# Changing a minibinder against a Bacteroidota acyltransferase

The target is an acyltransferase from Bacteroidota, possibly a single domain of it: MSIQQNLHLTCAHSIIIGKHTAIAANVTITDIHHPYIDIDIAIEKQDIEVGRVQIGEDSKIYNNVVILPNVIIGKHVTIGANSVVTKNIPDYCVAVGIPACIVKRYCFETQSWRKTDAQGNFID

The starting design is an 85-residue minibinder: ELKIEADGDNAILEIDGVKFEFDHDGFIQPEPIEEESDKDGKVSYYKVKVYDEDGNQVFTIQIAVSSDDESGIKIYTVTLNQENQ

Modelled complex:
């Protein structure tokens, strides 16, 4: 795998990045967060919740991407620079934005990359 | 492949098959090169240099071990930097 500068991992349970995945500079990955649900308790005083993060093999994570807890990114996925990934991204997708949304996906039926809506449904 | 997996007081960081084990008291394996703590001792800091087969430094790993005040859950904060050799 390839890692550039300043890969920042905050881990209380598990973060796994598959083989041959390339990580550009200033990527942040965390498996924890503070809840906000109890309005009578300061956010920093609410008990942290621990999840996990997994990134599949042969993926490319561009500069300044943030990956939040309980995200599973599949194999051969491209995440565009400056994206915040809050939900799972299936295999063979391109996702971008804040929050990251799928914009392209490989269609095995047509053997081509096709445009998608934010949920990964083909639209072209 | 990179993995970091934590089990309470212990964690394992694995980078392309090379494992680094550490706990709240320090590195277990391999031996740390540098260690610092904050002024009140709440956070333990470690710095590890990683070398390739030819002896070139390829990464610097900085590790901070802390606990969440409310839950007591151990948090392992890792910064990886590729060295320009």
């Amino acid at each position: 795998m390839s890692i550039q500068q300043n890969l920042h991992l905050t881990c209380a349970h598990s973060i796994i990045i598959g083989k041959h995945t390339a990580i550009a500079a200033n990527v942040t990955i965390t498996d924890i967060h503070h809840p906000y649900i109890d309005i009578d308790i300061a956010i920093e005083k609410q008990d942290i919740e621990v999840g996990r993060v997994q990134i599949g093999e042969d993926s490319k994570i561009y500069n300044n991407v943030v990956i939040l807890p309980n995200v599973i990114i599949g194999k051969h996925v491209t995440i565009g620079a400056n994206s915040v990934v809050t939900k799972n991204i299936p295999d063979y997708c391109v996702a971008v934005g804040i929050p990251a949304c799928i914009v392209k996906r490989y269609c095995f039926e047509t053997q081509s990359w096709r445009k998608t809506d934010a949920q990964g449904n083909f639209i072209d | 492949e990179l993995k970091i997996e934590a089990d309470g007081d212990n964690a394992i960081l694995e980078i392309d098959g090379v494992k680094f084990e550490f706990d709240h008291d320090g590195f277990i394996q391999p031996e740390p090169i540098e260690e610092e703590s904050d002024k009140d001792g709440k956070v333990s800091y470690y710095k590890v240099k990683v070398y390739d087969e030819d002896g070139n430094q390829v990464f610097t790993i900085q590790i901070a071990v802390s606990s969440d005040d409310e839950s007591g859950i151990k948090i392992y904060t890792v910064t990886l930097n590729q060295e320009n050799q």

All structures and binding changes described here are computed predictions, not laboratory measurements.

Round 1. Changing the binder's K to H at position 3, I to T at 4, E to Y at 70 and L to Y at 80 produces about the same predicted binding as the starting design. The binder shifts, and positions 3 and 4 of its first strand leave the target, while its I12 forms backbone hydrogen bonds with target H13 and I15. Loop residue Y70 trades target K45 for H34 and I48, and Y80, on the seventh strand, adds target I3. The new contacts may offset the lost ones. The starting design remains the running best.

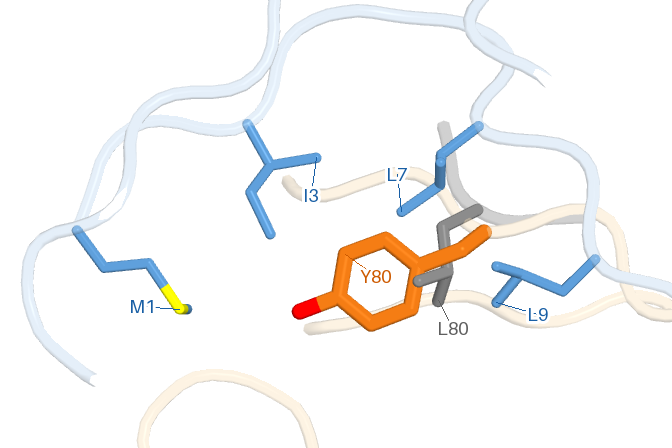
L to Y at position 80 beside target M1, I3, L7 and L9, with the old side chain gray, the new one orange and target residues blue. Each close-up shows one of several predicted models, with close polar atoms joined by dashes; only those that persist from model to model count as bonds in the text.

Round 2. G to D at position 8 with F to M at 20 is predicted to strengthen binding. Neither position, one in a loop and one on the third strand, holds a lasting target contact before or after. Elsewhere, binder L2 and I4 gain packing against target L9 and binder Q82 gains a hydrogen bond to target Q5, though I4 stops packing against target I15. The effect seems indirect and cannot be assigned to either change. Both are carried forward.

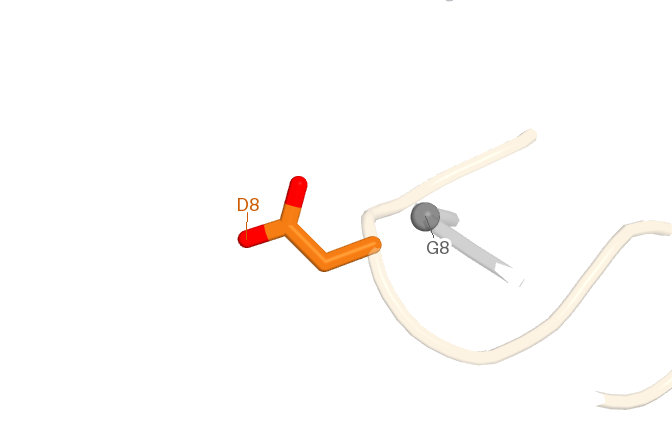
G to D at position 8, with no target residue near enough to draw.

Round 3. Setting L to H at position 2, D to K at 16, K to S at 74 and L to F at 80 against the running best gives the running best a large predicted advantage. Binder L2 lies against target M1, L9 and I17 and pairs with the I17 backbone. H2 keeps none of this, plausibly because a polar ring suits that greasy patch poorly. F80 retains the leucine's contacts, but neighboring N81 and Q82 lose hydrogen bonds to target N6 and I3. The changes are dropped.

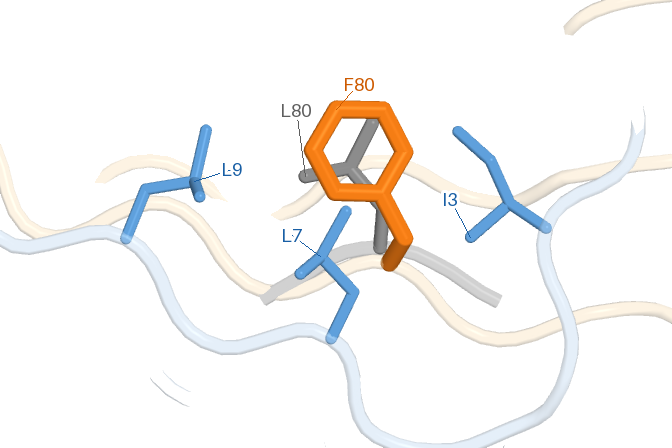
L to F at position 80, with target I3, L7 and L9.

Round 4. Under E to F at position 1, D to Y at 68, Y to E at 76 and V to G at 78, predicted affinity falls sharply. The variant cannot be placed reliably, so its contacts are unknown. In the running best, which stays, D68 rests against target I48, and Y76 and V78 pair with the backbone of target C11 and L9. Glycine is a poor strand former and may loosen that pairing.

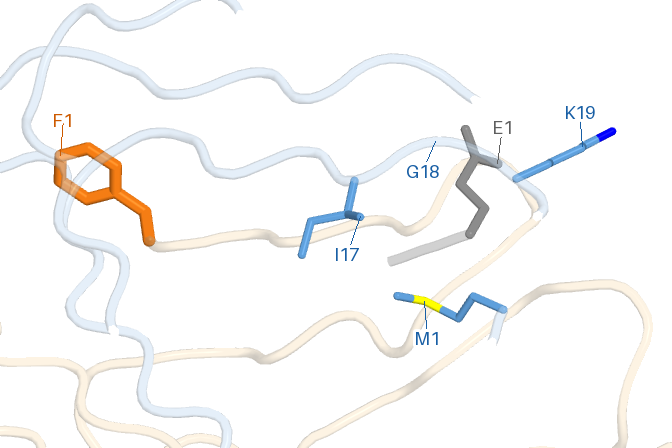
E to F at position 1, overlaid on the earlier pose, with target M1, I17, G18 and K19.

Round 5. The computed binding call for I to Y at position 4, D to V at 16, F to M at 59 and V to F at 78 is a loss. Y4 keeps its backbone bond to target I15 but trades target L9 for A12 and H13, while F78 settles against target L9 and C11. On the sixth strand, M59 only grazes target I3, where the phenylalanine sits snugly. Two new rings near target C11 may crowd each other. Nothing is kept.

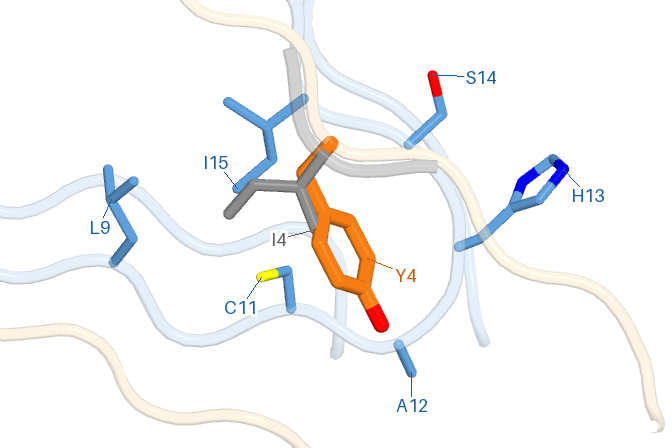
I to Y at position 4, with target L9, C11, A12, H13, S14 and I15.

Round 6. The form with L to F at position 2, K to I at 3, E to K at 5 and I to M at 73 is predicted to grip the target far less tightly. The three first-strand positions keep their partners, and M73 adds target A12 to I48 and V50. Binder Q82 does lose its backbone bonds to target Q4 and Q5, but contacts at the changed positions do not explain so large a drop. The running best stands.

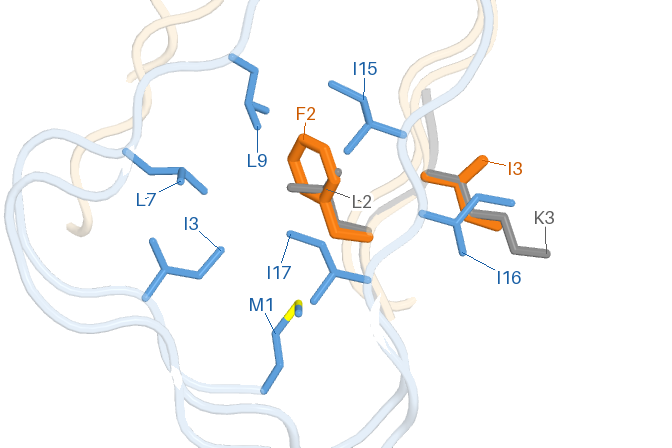
L to F at position 2 and K to I at 3, with target M1, I3, L7, L9 and I15 to I17.

Round 7. V to E at position 78 with L to Y at 80 produces much looser predicted binding than the running best, and no dependable bound arrangement. The original residues pair the seventh strand with target N6, L7 and L9. Since Y80 appears in the tie of round 1, suspicion falls on E78, which would put a charge beside hydrophobic target L9, although it is not tested alone. Both changes are discarded.

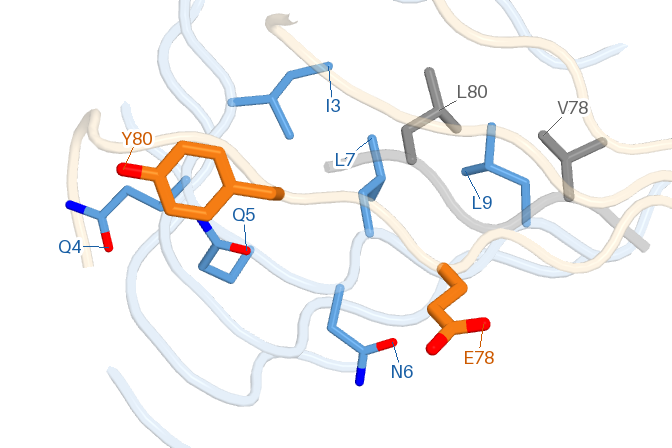
L to Y at position 80 and V to E at 78, overlaid on the earlier pose, with target I3 to L7 and L9.

Round 8. E to Q at position 1 with E to D at 70 is predicted to leave binding about unchanged. Q1 rests against target G18, which the glutamate only brushes, and binder D16 gains a hydrogen bond to target M1. The shorter D70, however, gives up a salt bridge with target K45 and sits near the like charge of target D47. Gains and losses may cancel, and the running best stays.

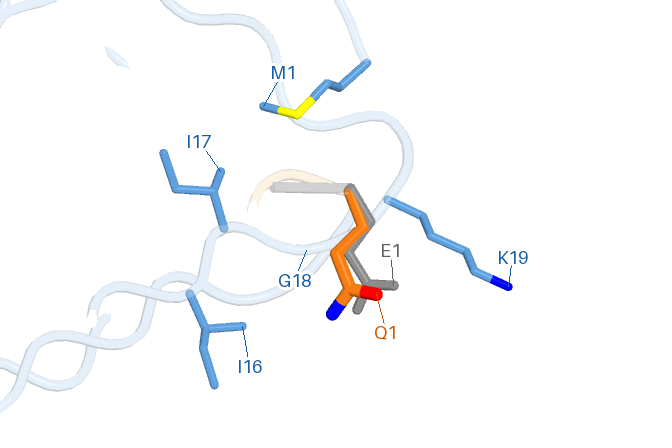
E to Q at position 1, with target M1, I16, I17, G18 and K19.

Round 9. K to I at position 74 with Y to F at 76, weighed against the running best, leaves the predicted advantage with the running best. On the seventh strand, position 74 still only skims target C11 and A12, and F76 keeps the backbone bond to C11. Apart from a lost hydrogen bond between binder Q82 and target Q5, the contacts offer little explanation. Neither change is kept.

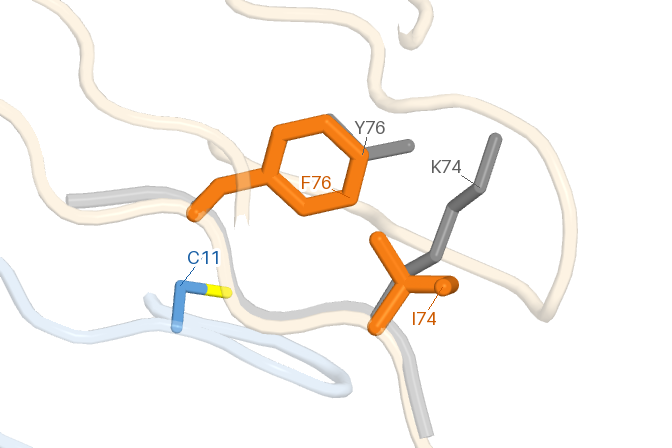
Y to F at position 76 and K to I at 74, with target C11.

Round 10. Under E to G at position 1 and L to H at 2, modelled affinity moves steeply downward. As in round 3, H2 loses the leucine's hold on target M1, L9 and I17, and G1 makes no lasting contact. The binder also shifts, pulling its I4 away from target L9, C11 and I15. This suggests that L2 helps anchor the whole first strand. The variant is set aside.

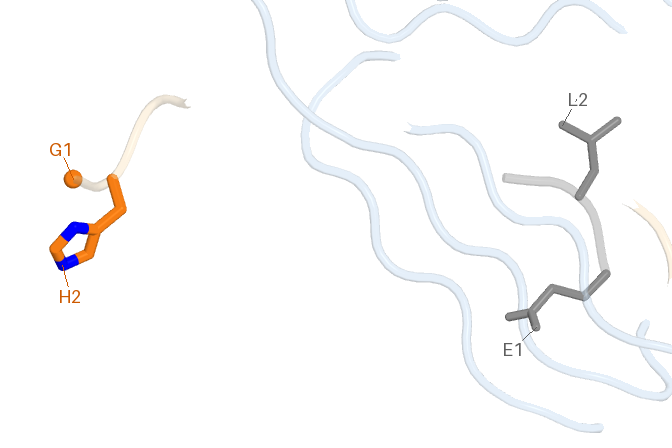
L to H at position 2 and E to G at 1, with the old binder overlaid on the new pose and no target residue near enough to draw.

Round 11. The computed binding call for E to G at position 1, E to K at 21, D to P at 23 and L to I at 80 is a gain. I80 keeps the backbone bonds to target N6 and L7, and its side chain meets target I3 and L7 instead of L7 and L9. Binder V78 now covers target L9, and binder D16 bonds to the backbone of target M1. Position 1 stays marginal, and positions 21 and 23 hold no lasting contact. Isoleucine's preference for strands may help, but its share is not isolated. All four changes enter the running best.

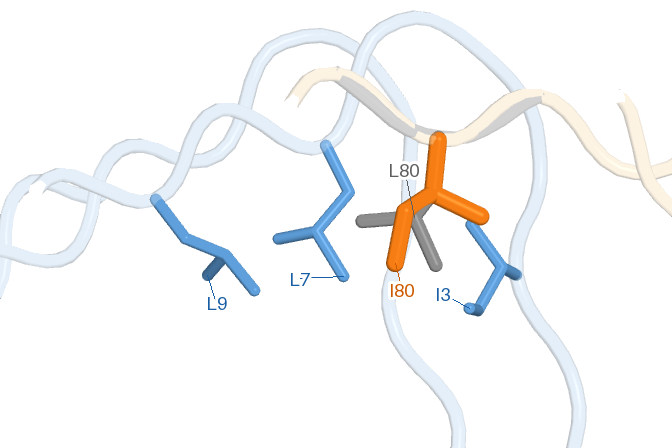
L to I at position 80, with target I3, L7 and L9.

Round 12. The form with F to L at position 22 and Q to P at 82 is expected to grip the target less tightly. Position 22, on the third strand, stays off the interface. Q82, on the seventh, hydrogen bonds with target I3, Q4 and Q5, whereas P82 merely leans on Q4 and Q5. Proline has neither a backbone NH nor a side-chain amide, which probably accounts for the missing bonds. The changes are dropped.

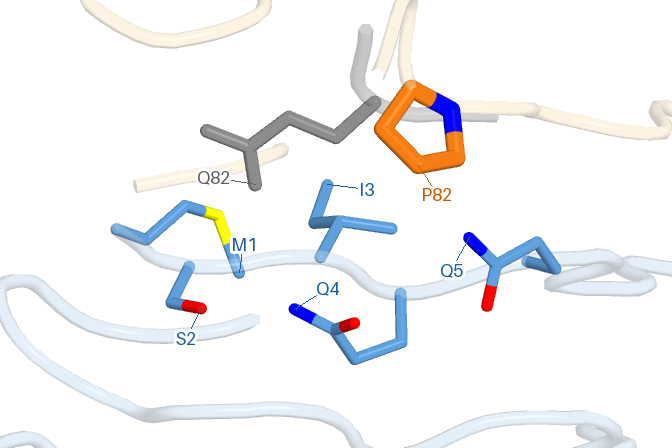
Q to P at position 82, with target M1 to Q5.

Round 13. Changing I to F at position 4, A to L at 6, E to S at 70 and Y to F at 76 produces looser predicted binding. F4 and F76 preserve the old contacts, L6 adds packing against target C11 and A12, and S70 exchanges target K45 for a hydrogen bond to D47. Binder F59 meanwhile loses target I3, and binder D68 nears the like charge of D47, which may outweigh the additions. The running best stands.

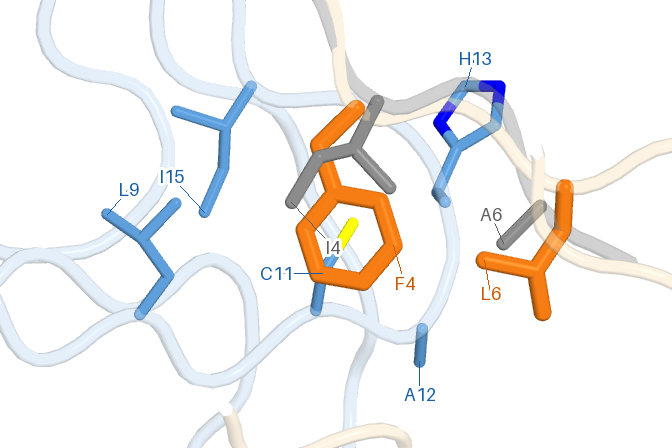
I to F at position 4 and A to L at 6, with target L9, C11, A12, H13 and I15.

Round 14. L to H at position 2 with I to Y at 73 is predicted to weaken binding greatly. Y73 still covers target I48 and V50, but H2 again leaves its hydrophobic patch. The binder shifts, its I4 losing target C11 and I15 and its E5 losing target S14. The resemblance to round 10 points toward the histidine. Neither change is kept.

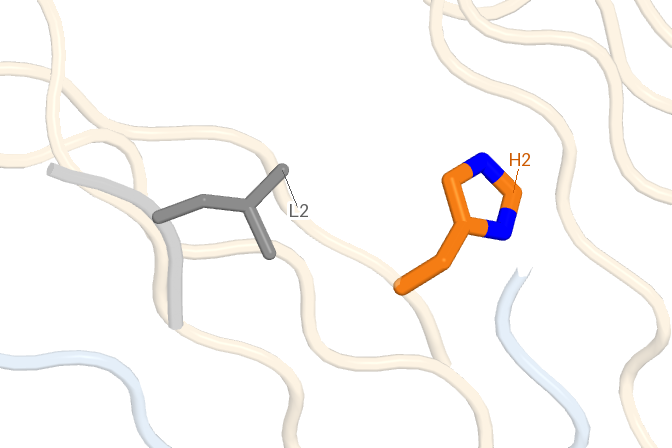
L to H at position 2, with the old binder overlaid on the new pose and no target residue near enough to draw.

Round 15. L to E at position 2, I to F at 4, D to V at 16 and Q to M at 82, set against the running best, leave the running best far ahead in predicted binding. The binder moves, and positions 2, 4 and 16 all disengage. M82 only grazes target I3 and Q4, without the glutamine's hydrogen bonds. A charge at position 2 probably suits target M1, L9 and I17 poorly, but both pairing strands are disturbed at once. The variant is discarded.

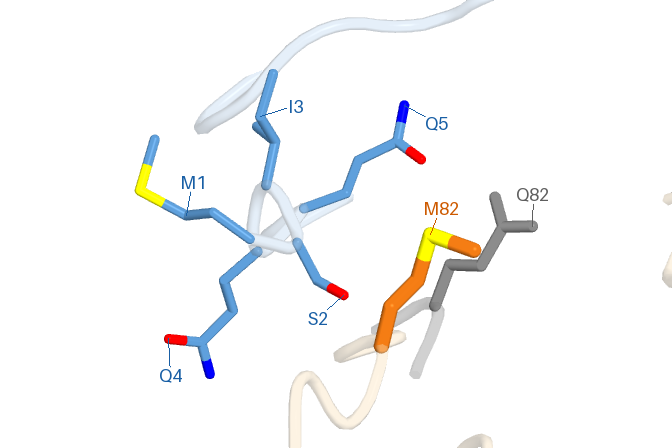
Q to M at position 82, with target M1 to Q5.

Round 16. Under S to I at position 71 and K to W at 74, predicted affinity moves downward. Loop residue I71 presses against target D47 and I48, which the serine only brushes, while W74 stays at the margin of target C11 and A12. Binder E70 loses target K45 and approaches the negative D47, and binder E5 and F59 lose target S14 and I3. The added packing may cost more than it returns. Nothing is carried forward.

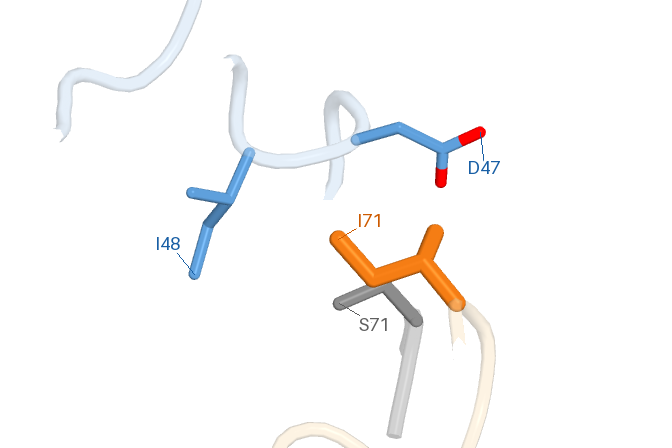
S to I at position 71, with target D47 and I48.

Round 17. The computed binding call for I to K at position 4, D to E at 16, Y to S at 76 and Q to E at 85 is a large loss. K4 leaves target L9, C11 and I15 for A12 and V50, perhaps because a charge fits the isoleucine's nonpolar site poorly. In the shifted arrangement, binder E16 displaces L2 as backbone partner of target I17. S76 keeps its bond to target C11, and E85 has no lasting contact. The running best stays.

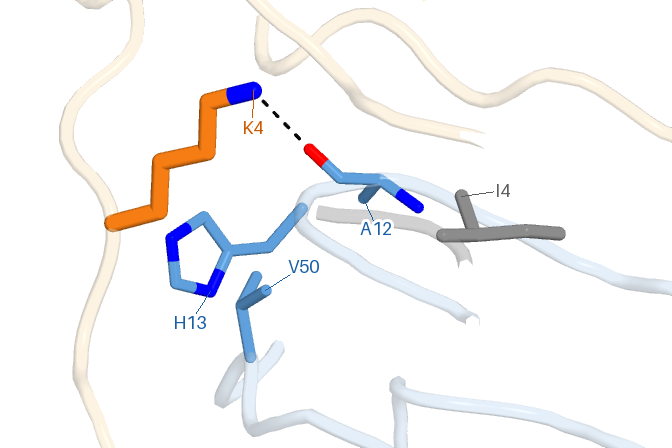
I to K at position 4, with the old binder overlaid on the new pose, beside target A12, H13 and V50.

Round 18. The form with E to M at position 5, D to E at 16, F to L at 59 and E to L at 70 is predicted to grip far less tightly. M5 loses the hydrogen bond to target S14, E16 loses the one to target M1, and the smaller L59 scarcely reaches target I3. L70 still lies against target K45 but cannot complement its charge. Several modest losses may add up. The changes are dropped.

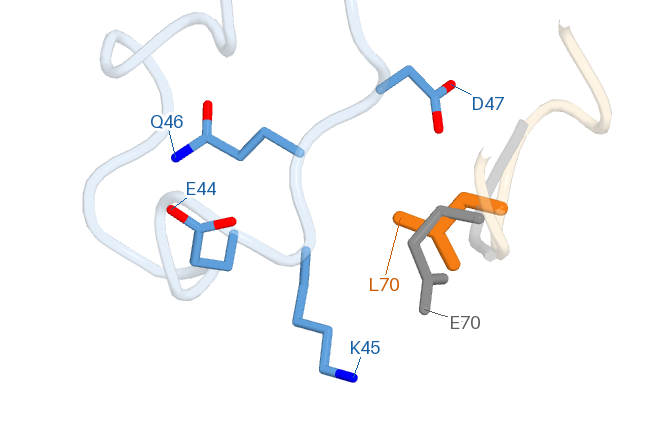
E to L at position 70, with target E44, K45, Q46 and D47.

Round 19. Changing L to F at position 2, I to V at 4, I to F at 15 and Q to N at 85 produces much looser predicted binding. None of the new residues holds a lasting contact. The binder shifts, losing first-strand pairing with target H13, I15 and I17, and its V18 and K19 meet target H13 instead. F2 and V4 are still hydrophobic, so size and shape probably matter too. The variant is not kept.

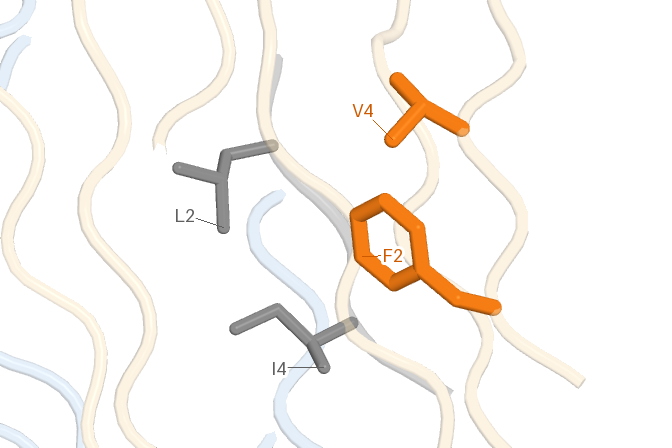
L to F at position 2 and I to V at 4, with the old binder overlaid on the new pose and no target residue near enough to draw.

The overall best is the round 11 design, which includes the changes from round 2. It has a confidently modelled interface and is predicted to bind far better than the start.

Its sequence is: GLKIEADDDNAILEIDGVKMKFPHDGFIQPEPIEEESDKDGKVSYYKVKVYDEDGNQVFTIQIAVSSDDESGIKIYTVTINQENQ

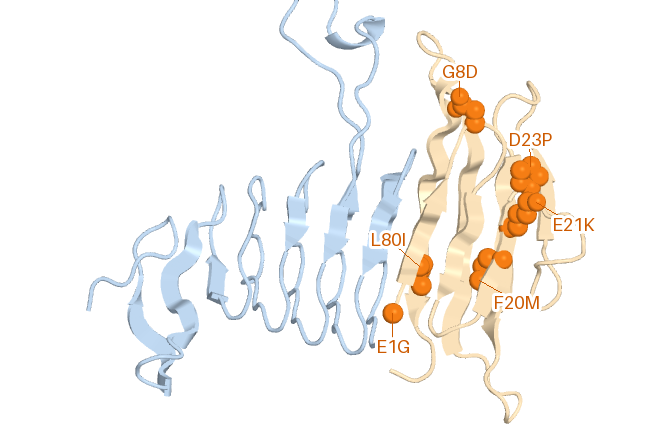
The final complex, with the target pale blue, the binder pale orange and side chains that differ from the start as orange spheres.

The predictions favor a binder that pairs two strands with this target's backbone. On the first, binder positions 2, 4 and 6 pair with target I17, I15 and H13. Leucine is favored at 2, against target M1, L9 and I17, and every variant replacing it fares far worse. Isoleucine is favored at 4, against target L9 and C11, with a hydrogen-bonding side chain at 5 for target S14.

On the seventh strand, binder Y76, V78, I80 and Q82 run along the target from C11 back to I3. The predictions favor branched hydrophobic side chains at 78 and 80 and glutamine's hydrogen bonds at 82. In support, binder F59 covers target I3, binder D16 bonds to target M1, and binder I73 and I75 cover the patch of target I32, I48 and V50.

Because changes always come in groups, single-position preferences remain inferences. With that caution, the predictions argue against polar or aromatic residues at binder position 2, a charge or large ring at 4 or 78, glycine at 78 and proline at 82. They also favor keeping binder K74 and Y76, for reasons the contacts leave unclear. Above all, they favor keeping both strands in register over adding bulk for extra contact.